Minibinder substitutions against heat shock protein 15

Target, heat shock protein 15: MATPNKNDDDRVRLDKWLWAARFFKTRAMAKGAVEGGKVRYNTQRCKPGKLMEAGAELSIRLGLQEKIVVVDDVSDHRRGAAEAALLYHETEDSVKKREDMALQRKTMQASQLPPARRPSKKDRRDIDRFREHNGL

Starting minibinder: SPDEDAIRELDELRRAVRAEVRALLRGPTAEEHREALERMRRAYAEALRRFGGSTHPEIRELLRHIKSLIQILEAAYAEMQ

Predicted structure:
Amino acid sequence: MATPNKNDDDRVRLDKWLWAARFFKTRAMAKGAVEGGKVRYNTQRCKPGKLMEAGAELSIRLGLQEKIVVVDDVSDHRRGAAEAALLYHETEDSVKKREDMALQRKTMQASQLPPARRPSKKDRRDIDRFREHNGL
Amino acid sequence: SPDEDAIRELDELRRAVRAEVRALLRGPTAEEHREALERMRRAYAEALRRFGGSTHPEIRELLRHIKSLIQILEAAYAEMQ
Repeated sequence: MATPNKNDDDRVRLDKWLWAARFFKTRAMAKGAVEGGKVRYNTQRCKPGKLMEAGAELSIRLGLQEKIVVVDDVSDHRRGAAEAALLYHETEDSVKKREDMALQRKTMQASQLPPARRPSKKDRRDIDRFREHNGL
Repeated sequence: SPDEDAIRELDELRRAVRAEVRALLRGPTAEEHREALERMRRAYAEALRRFGGSTHPEIRELLRHIKSLIQILEAAYAEMQ
């Protein structure tokens, strides 16, 4: 029977995890987003102090977009972007929704058909950002 | 079932790839990065050959996650060059 003597990932608050995963620049911004209802933990509203569990599903509203991610690692250390990306992965449905919306706008612009829903200015900026990555 | 077996195999690959990427981000040599990337790319290519046509949501999510892990290491390796 081993005695645990390290305190790293067992008791990590949601607001600190969101900051460690680089969804928000500061912990105060992460706490405010949770209190403002922009973050759901396993489909439910929660408090910033909710303790994280690996495998939990988070819905994170970032402006007009929503990302649905699964927690892969429970860490309270904010490291570089590469290590932060290891803390979670986006669900296939979440990624597909963004890709389908980008394709719908591109197809509708080329065919000059109205979109299934009216696009926002944010949708246009999201598409421009994808093109910038492809241009490198 | 075949889907459950595929999910188990892909989950094992995903966990191994994630563990190695995590270890390599913490201070390996460029040669170790390159060797690991070659192994991971080969394993991923085989996974795509066997399971890439699947419409099962969990299989698709596992394949995407494995790819994203490899891309994380690719980006880190490019920074070392």

All structures and outcomes here were computed predictions, and none was confirmed by experiment.

1. Arg22 to Leu, Ala43 to Leu and Arg64 to Ala in the starting binder, the first parent: probable large impairment. Arg22 on helix 1 and Arg64 on helix 3 had formed salt bridges with target Asp73 and Glu92, respectively, while Ala43 on helix 2 had no stable contact. The mutant could not be placed reliably. Losing both charge pairs was a plausible cause, though no substitution was tested alone.

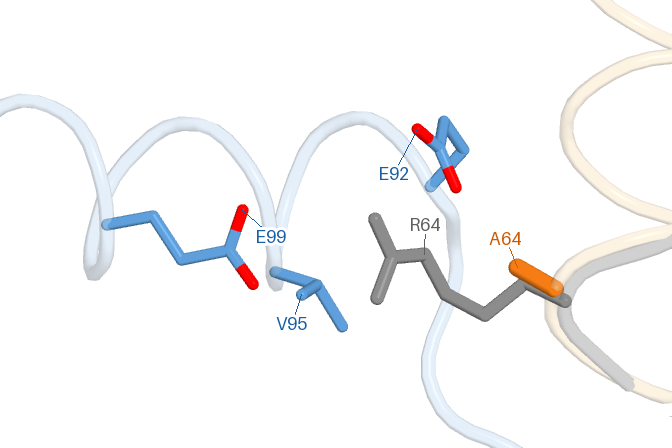
Arg64 to Ala on the parent's pose, with the old side chain gray, the new one orange and target Glu92, Val95 and Glu99 blue. In every panel, a dashed line is a polar contact in that particular model; the text counts only contacts that most of the models share.

2. Arg60 to Met, Arg64 to Val and Ile72 to Asn were predicted to render the binder less potent than the parent. On helix 3, both arginines had paired with target Glu92, and Ile72 had rested against target Ala82 and Ala85. No dependable pose emerged, perhaps because the glutamate lost its partners and a polar amide suited the alanines poorly.

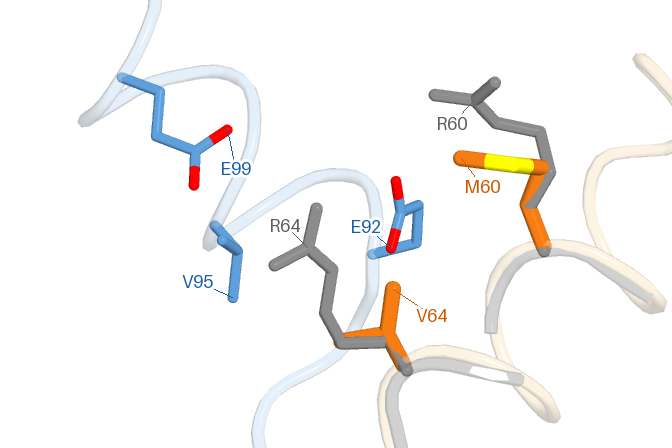
Arg64 to Val and Arg60 to Met on the parent's pose, with target Glu92, Val95 and Glu99.

3. Arg22 to Glu, Arg60 to Ala and His65 to Arg likely made a far looser binder than the parent. The original residues had formed salt bridges with target Asp73 and Glu92 and a hydrogen bond with target Asp72, respectively. The mutant's placement was uncertain, but repulsion between Glu22 and target Asp73 may have contributed.

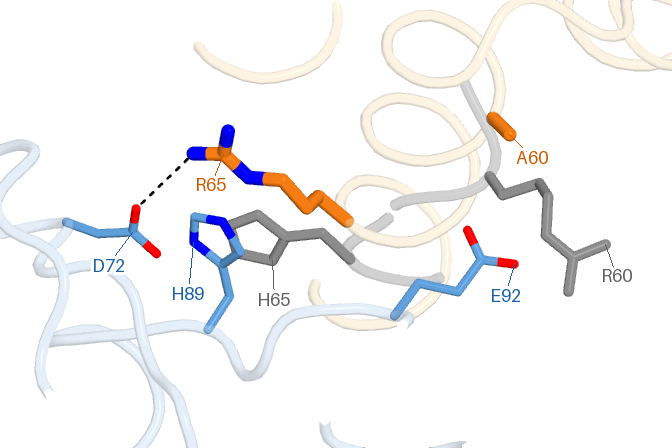
His65 to Arg and Arg60 to Ala, with target Asp72, His89 and Glu92.

4. Glu12 to Ala, Pro28 to Gly and Pro57 to Lys: a better predicted binder, and the new parent. Lys57 on helix 3 gained a salt bridge with target Asp93, whereas positions 12 (helix 1) and 28 (a loop) still had no consistent contact. The binder shifted: Arg18 and Val21 settled against target Leu86, Leu25 left it, and Arg18 stopped leaning on target Asp72. Either the new charge pair or the shift could have helped.

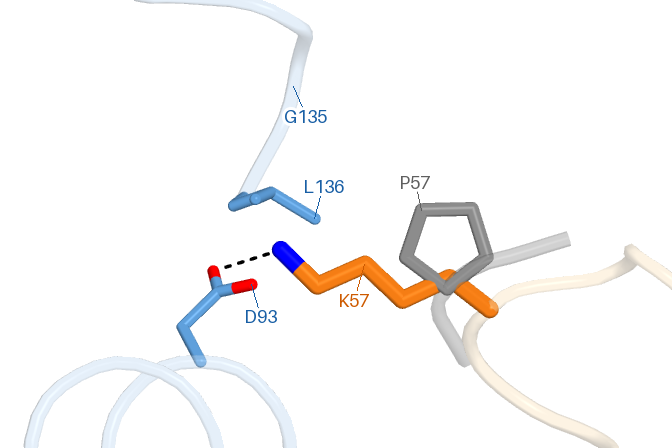
Pro57 to Lys, with target Asp93, Gly135 and Leu136.

5. Against the target, Leu25 to Val made for a better modelled binder and was carried forward. On helix 1, leucine had touched target Ala82 and Glu83. Valine kept only Glu83, while binder Val21 picked up the Ala82 contact. The shorter side chain may have let its neighbour sit closer.

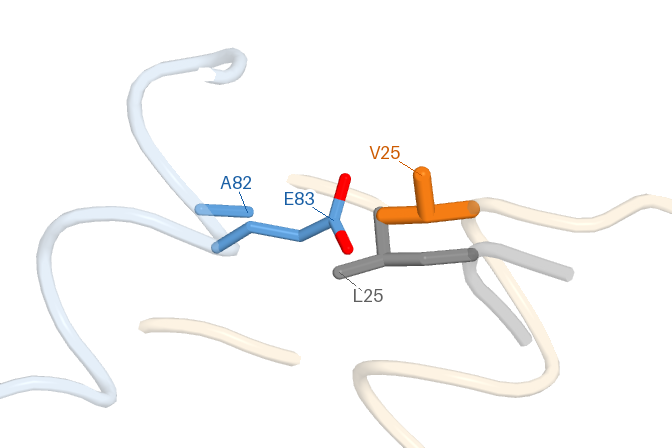
Leu25 to Val, with target Ala82 and Glu83.

6. Arg18 to Phe and Leu69 to Tyr: probable severe impairment of binding. Arg18 on helix 1 had lain against target Leu86 and hydrogen-bonded to its backbone, while Leu69 on helix 3 only grazed that residue. The mutant had no trustworthy pose. Phenylalanine could not supply the hydrogen bond, and tyrosine may have added crowding.

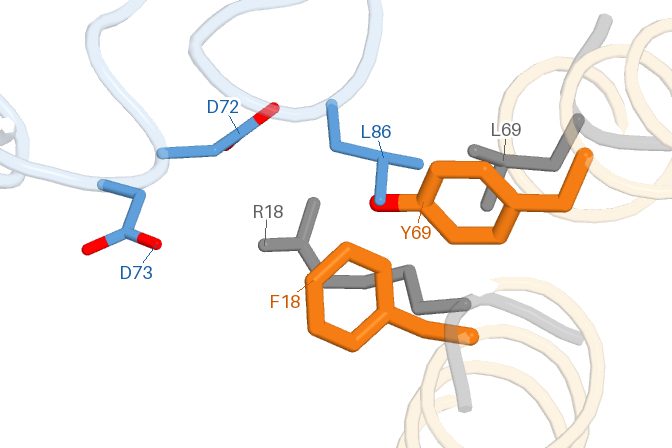
Arg18 to Phe and Leu69 to Tyr on the parent's pose, with target Asp72, Asp73 and Leu86.

7. Arg64 to Lys was predicted to leave the binder much less potent than the parent. Here the arginine had hydrogen-bonded to the backbone of target Glu90 and Thr91 and lain along Glu92. Lysine gave no reliable complex, so positive charge alone appeared insufficient. Its single amine may have been unable to replace the branched guanidinium group.

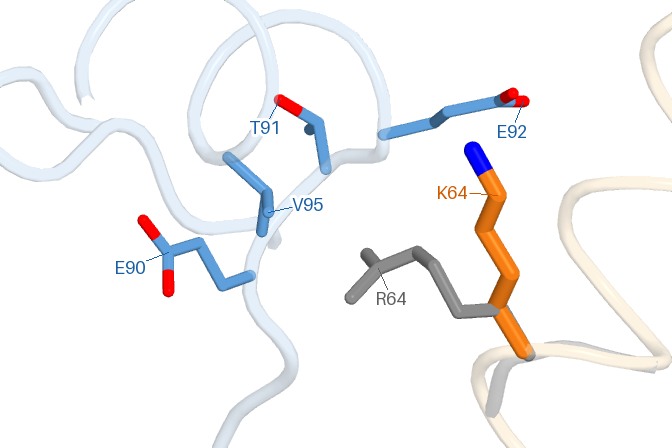
Arg64 to Lys on the parent's pose, with target Glu90, Thr91, Glu92 and Val95.

8. Arg18 to Phe, Val21 to Tyr and Glu61 to His likely made the binder far looser than the parent. Arg18 and Glu61 had bonded to the target backbone at Leu86 and Glu92, respectively, and Val21 had nestled against target Ala82 and Leu86. The rings may have disrupted both bonding and fit, but the pose was too uncertain to tell.

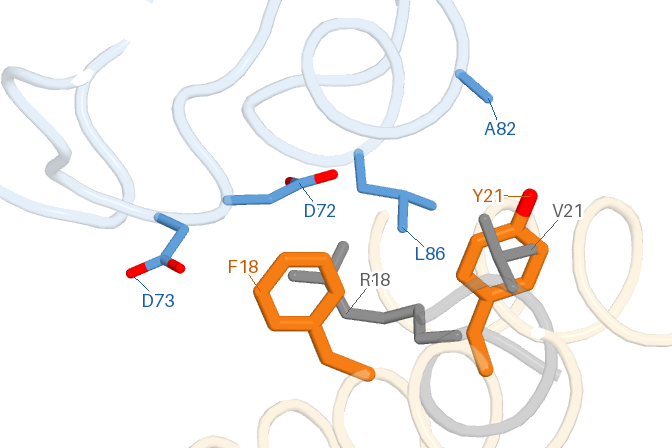
Arg18 to Phe and Val21 to Tyr, with target Asp72, Asp73, Ala82 and Leu86.

9. Glu61 to Phe: a much worse predicted binder than the parent. Glu61 on helix 3 had hydrogen-bonded to the backbone of target Glu92, despite their neighbouring negative charges. Phenylalanine merely rested against Glu92. The lost hydrogen bond, or the ring's bulk, apparently outweighed any relief from repulsion.

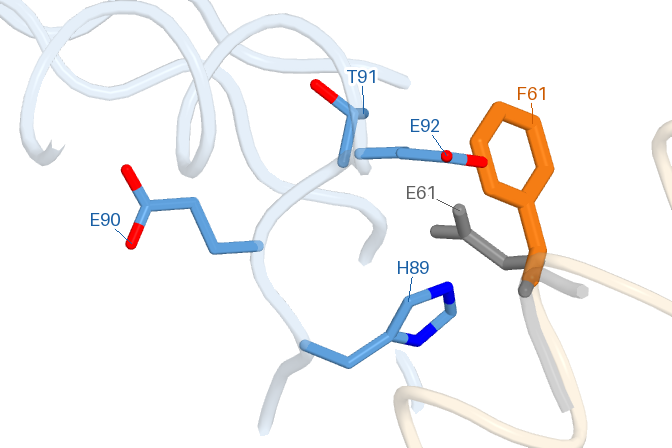
Glu61 to Phe, with target His89, Glu90, Thr91 and Glu92.

10. Against the target, Arg64 to Leu made for a better computed binder, which became the parent. Leucine gave up the backbone hydrogen bonds to target Glu90 and Thr91 but stayed against Glu92, so the contacts alone did not explain the gain. A nonpolar side chain may have filled this space without the cost of stripping water from arginine or lysine.

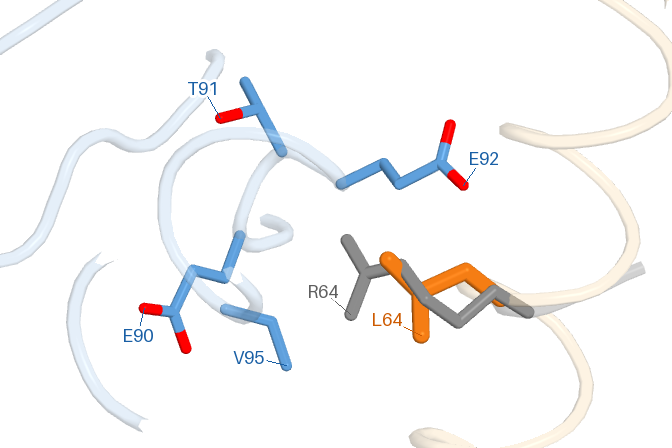
Arg64 to Leu, with target Glu90, Thr91, Glu92 and Val95.

11. Val21 to Phe: probable impairment relative to the parent. The ring kept valine's contacts with target Ala82 and Leu86. Further along helix 1, Val25 reached target Ala82, and Arg26 met target Glu83 while approaching target Arg79. Repulsion between those arginines, or strain from the larger residue, may have outweighed the extra packing.

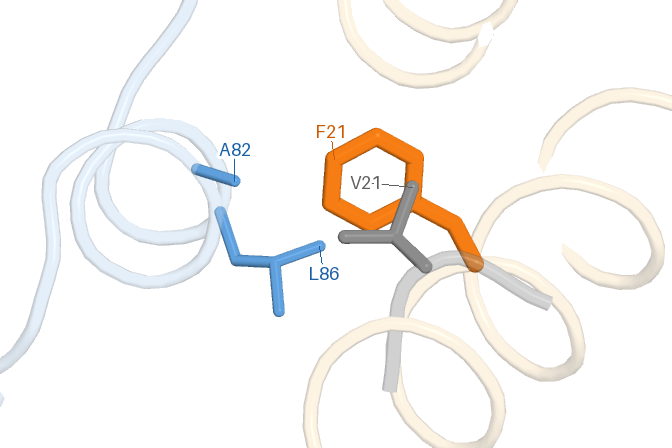
Val21 to Phe, with target Ala82 and Leu86.

12. Arg18 to Trp, Glu61 to Lys and His65 to Ser were expected to render the binder far less potent than the parent. Arg18 and Glu61 had held the target backbone at Leu86 and Glu92, and His65 on helix 3 had leaned on target His89. No convincing pose remained, possibly because anchors on both helices changed at once.

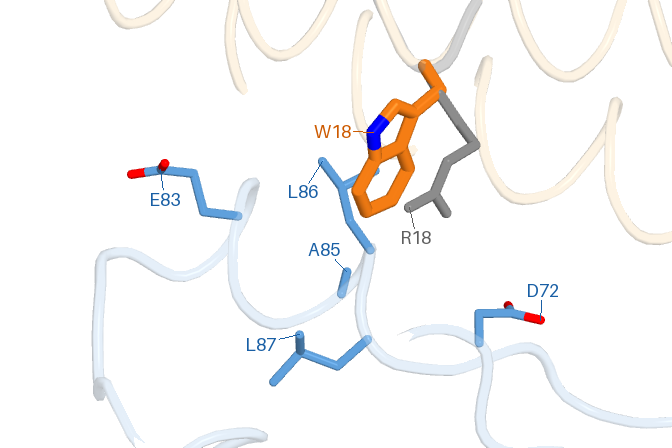
Arg18 to Trp on the parent's pose, with target Asp72, Glu83, Ala85, Leu86 and Leu87.

13. Arg18 to Val, His65 to Asn and Ile72 to Met likely made a much looser binder than the parent. Each kept its packing partners on the target: Leu86 for Val18, His89 for Asn65, and Ala82 and Ala85 for Met72. However, the hydrogen bond to the target Leu86 backbone disappeared, and binder Arg60 came near the like charge of target Lys96. Either could have contributed.

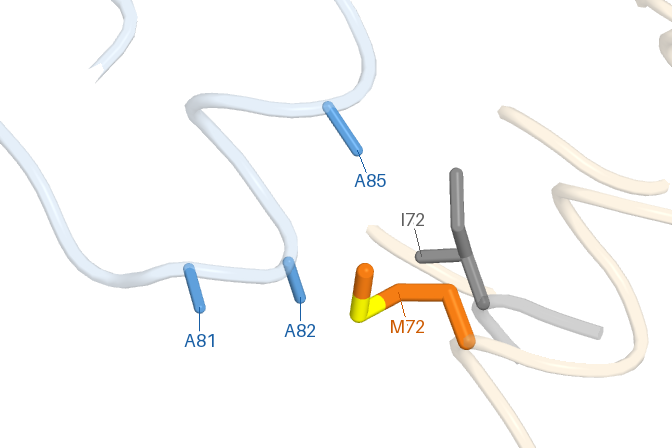
Ile72 to Met, with target Ala81, Ala82 and Ala85.

14. Val21 to Lys: a far worse modelled binder than the parent. Valine had covered target Ala82 and Leu86, and the mutant could not be positioned with confidence. This nonpolar patch presumably offered nothing to compensate for burying a long, charged side chain.

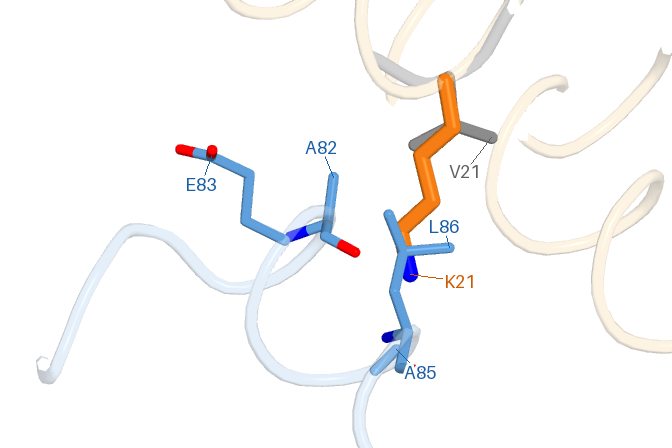
Val21 to Lys on the parent's pose, with target Ala82, Glu83, Ala85 and Leu86.

15. Against the target, Glu61 to Gln and Ser68 to Thr made for a better predicted binder, and both were kept. Gln61 preserved the contact with target Thr91 and the backbone hydrogen bond to Glu92, added one to the Glu90 backbone, and removed the charge clash. Position 68 on helix 3 had no persistent contact before or after. The neutral amide, which both donates and accepts hydrogen bonds, offered a plausible explanation, although it was not tested alone.

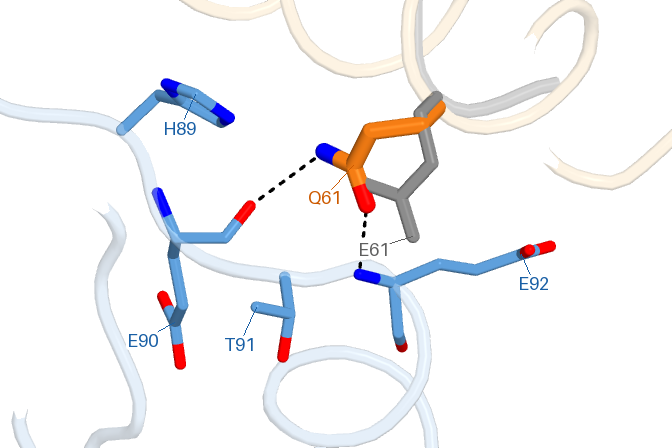
Glu61 to Gln, with target His89, Glu90, Thr91 and Glu92.

16. Val21 to Asp: probable large impairment relative to the parent. A carboxylate replaced the hydrocarbon that had met target Ala82 and Leu86, and no reliable pose was found. Together with the lysine and phenylalanine mutants, this suggested that the site tolerated extra bulk poorly and either charge even less.

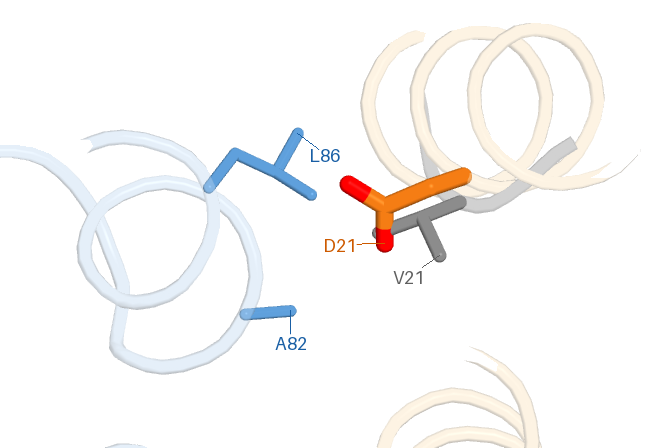
Val21 to Asp on the parent's pose, with target Ala82 and Leu86.

17. Arg22 to Gln, Leu69 to Val and Ile72 to Val were predicted to render the binder much less potent than the parent. Arg22 had paired with target Asp73 and touched target Leu86, which Leu69 only brushed, and Ile72 had covered target Ala82 and Ala85. The binding mode was unresolved, perhaps through a lost salt bridge combined with thinner packing.

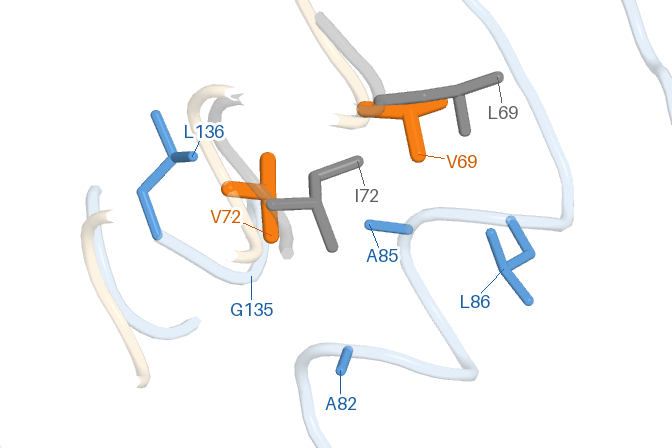
Ile72 to Val and Leu69 to Val on the parent's pose, with target Ala82, Ala85, Leu86, Gly135 and Leu136.

The best design was mutant 15, which had a confidently modelled interface and was predicted to bind far better than the start. It differed from the start in carrying Ala12, Val25, Gly28, Lys57, Gln61, Leu64 and Thr68.

Final sequence: SPDEDAIRELDALRRAVRAEVRALVRGGTAEEHREALERMRRAYAEALRRFGGSTHKEIRQLLLHIKTLIQILEAAYAEMQ

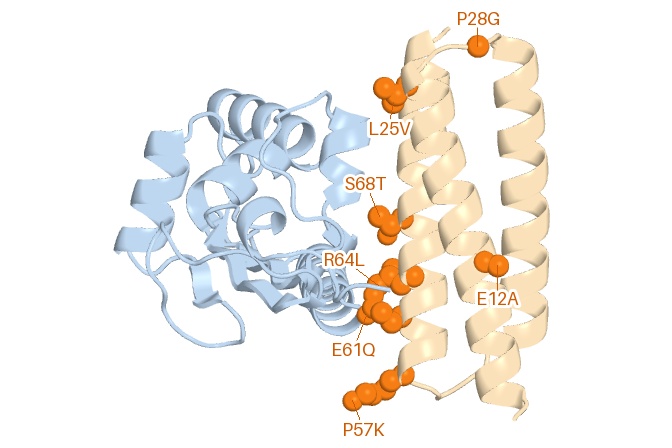
The whole final complex, with the target pale blue, the binder pale orange and side chains that differ from the start as orange spheres.

On binder helix 1, the predictions favored arginines at 18 and 22. In the final model both paired with target Asp73 and lay against Leu86, with Arg18 also bonding to the Leu86 backbone. Compact nonpolar residues suited the target helix: Val21 against Ala82 and Leu86, and Val25 against Glu83.

On helix 3, they favored a neutral hydrogen-bonding glutamine at 61 for the target Glu90 and Glu92 backbone, and leucine at 64 against target Glu92 and Val95. Arg60 paired with target Glu92, His65 met target His89, and Ile72 covered target Ala82 and Ala85. Support for binder positions 18, 22, 60, 65 and 72 was less direct, since they changed only in combination, and the Lys57 salt bridge was not among the final contacts.

The clearest things to avoid, by these predictions, were charge or aromatic bulk at binder position 21, phenylalanine at 61 and lysine at 64. Every mutant that replaced Arg18 or Arg22 also fared far worse, which favored keeping both.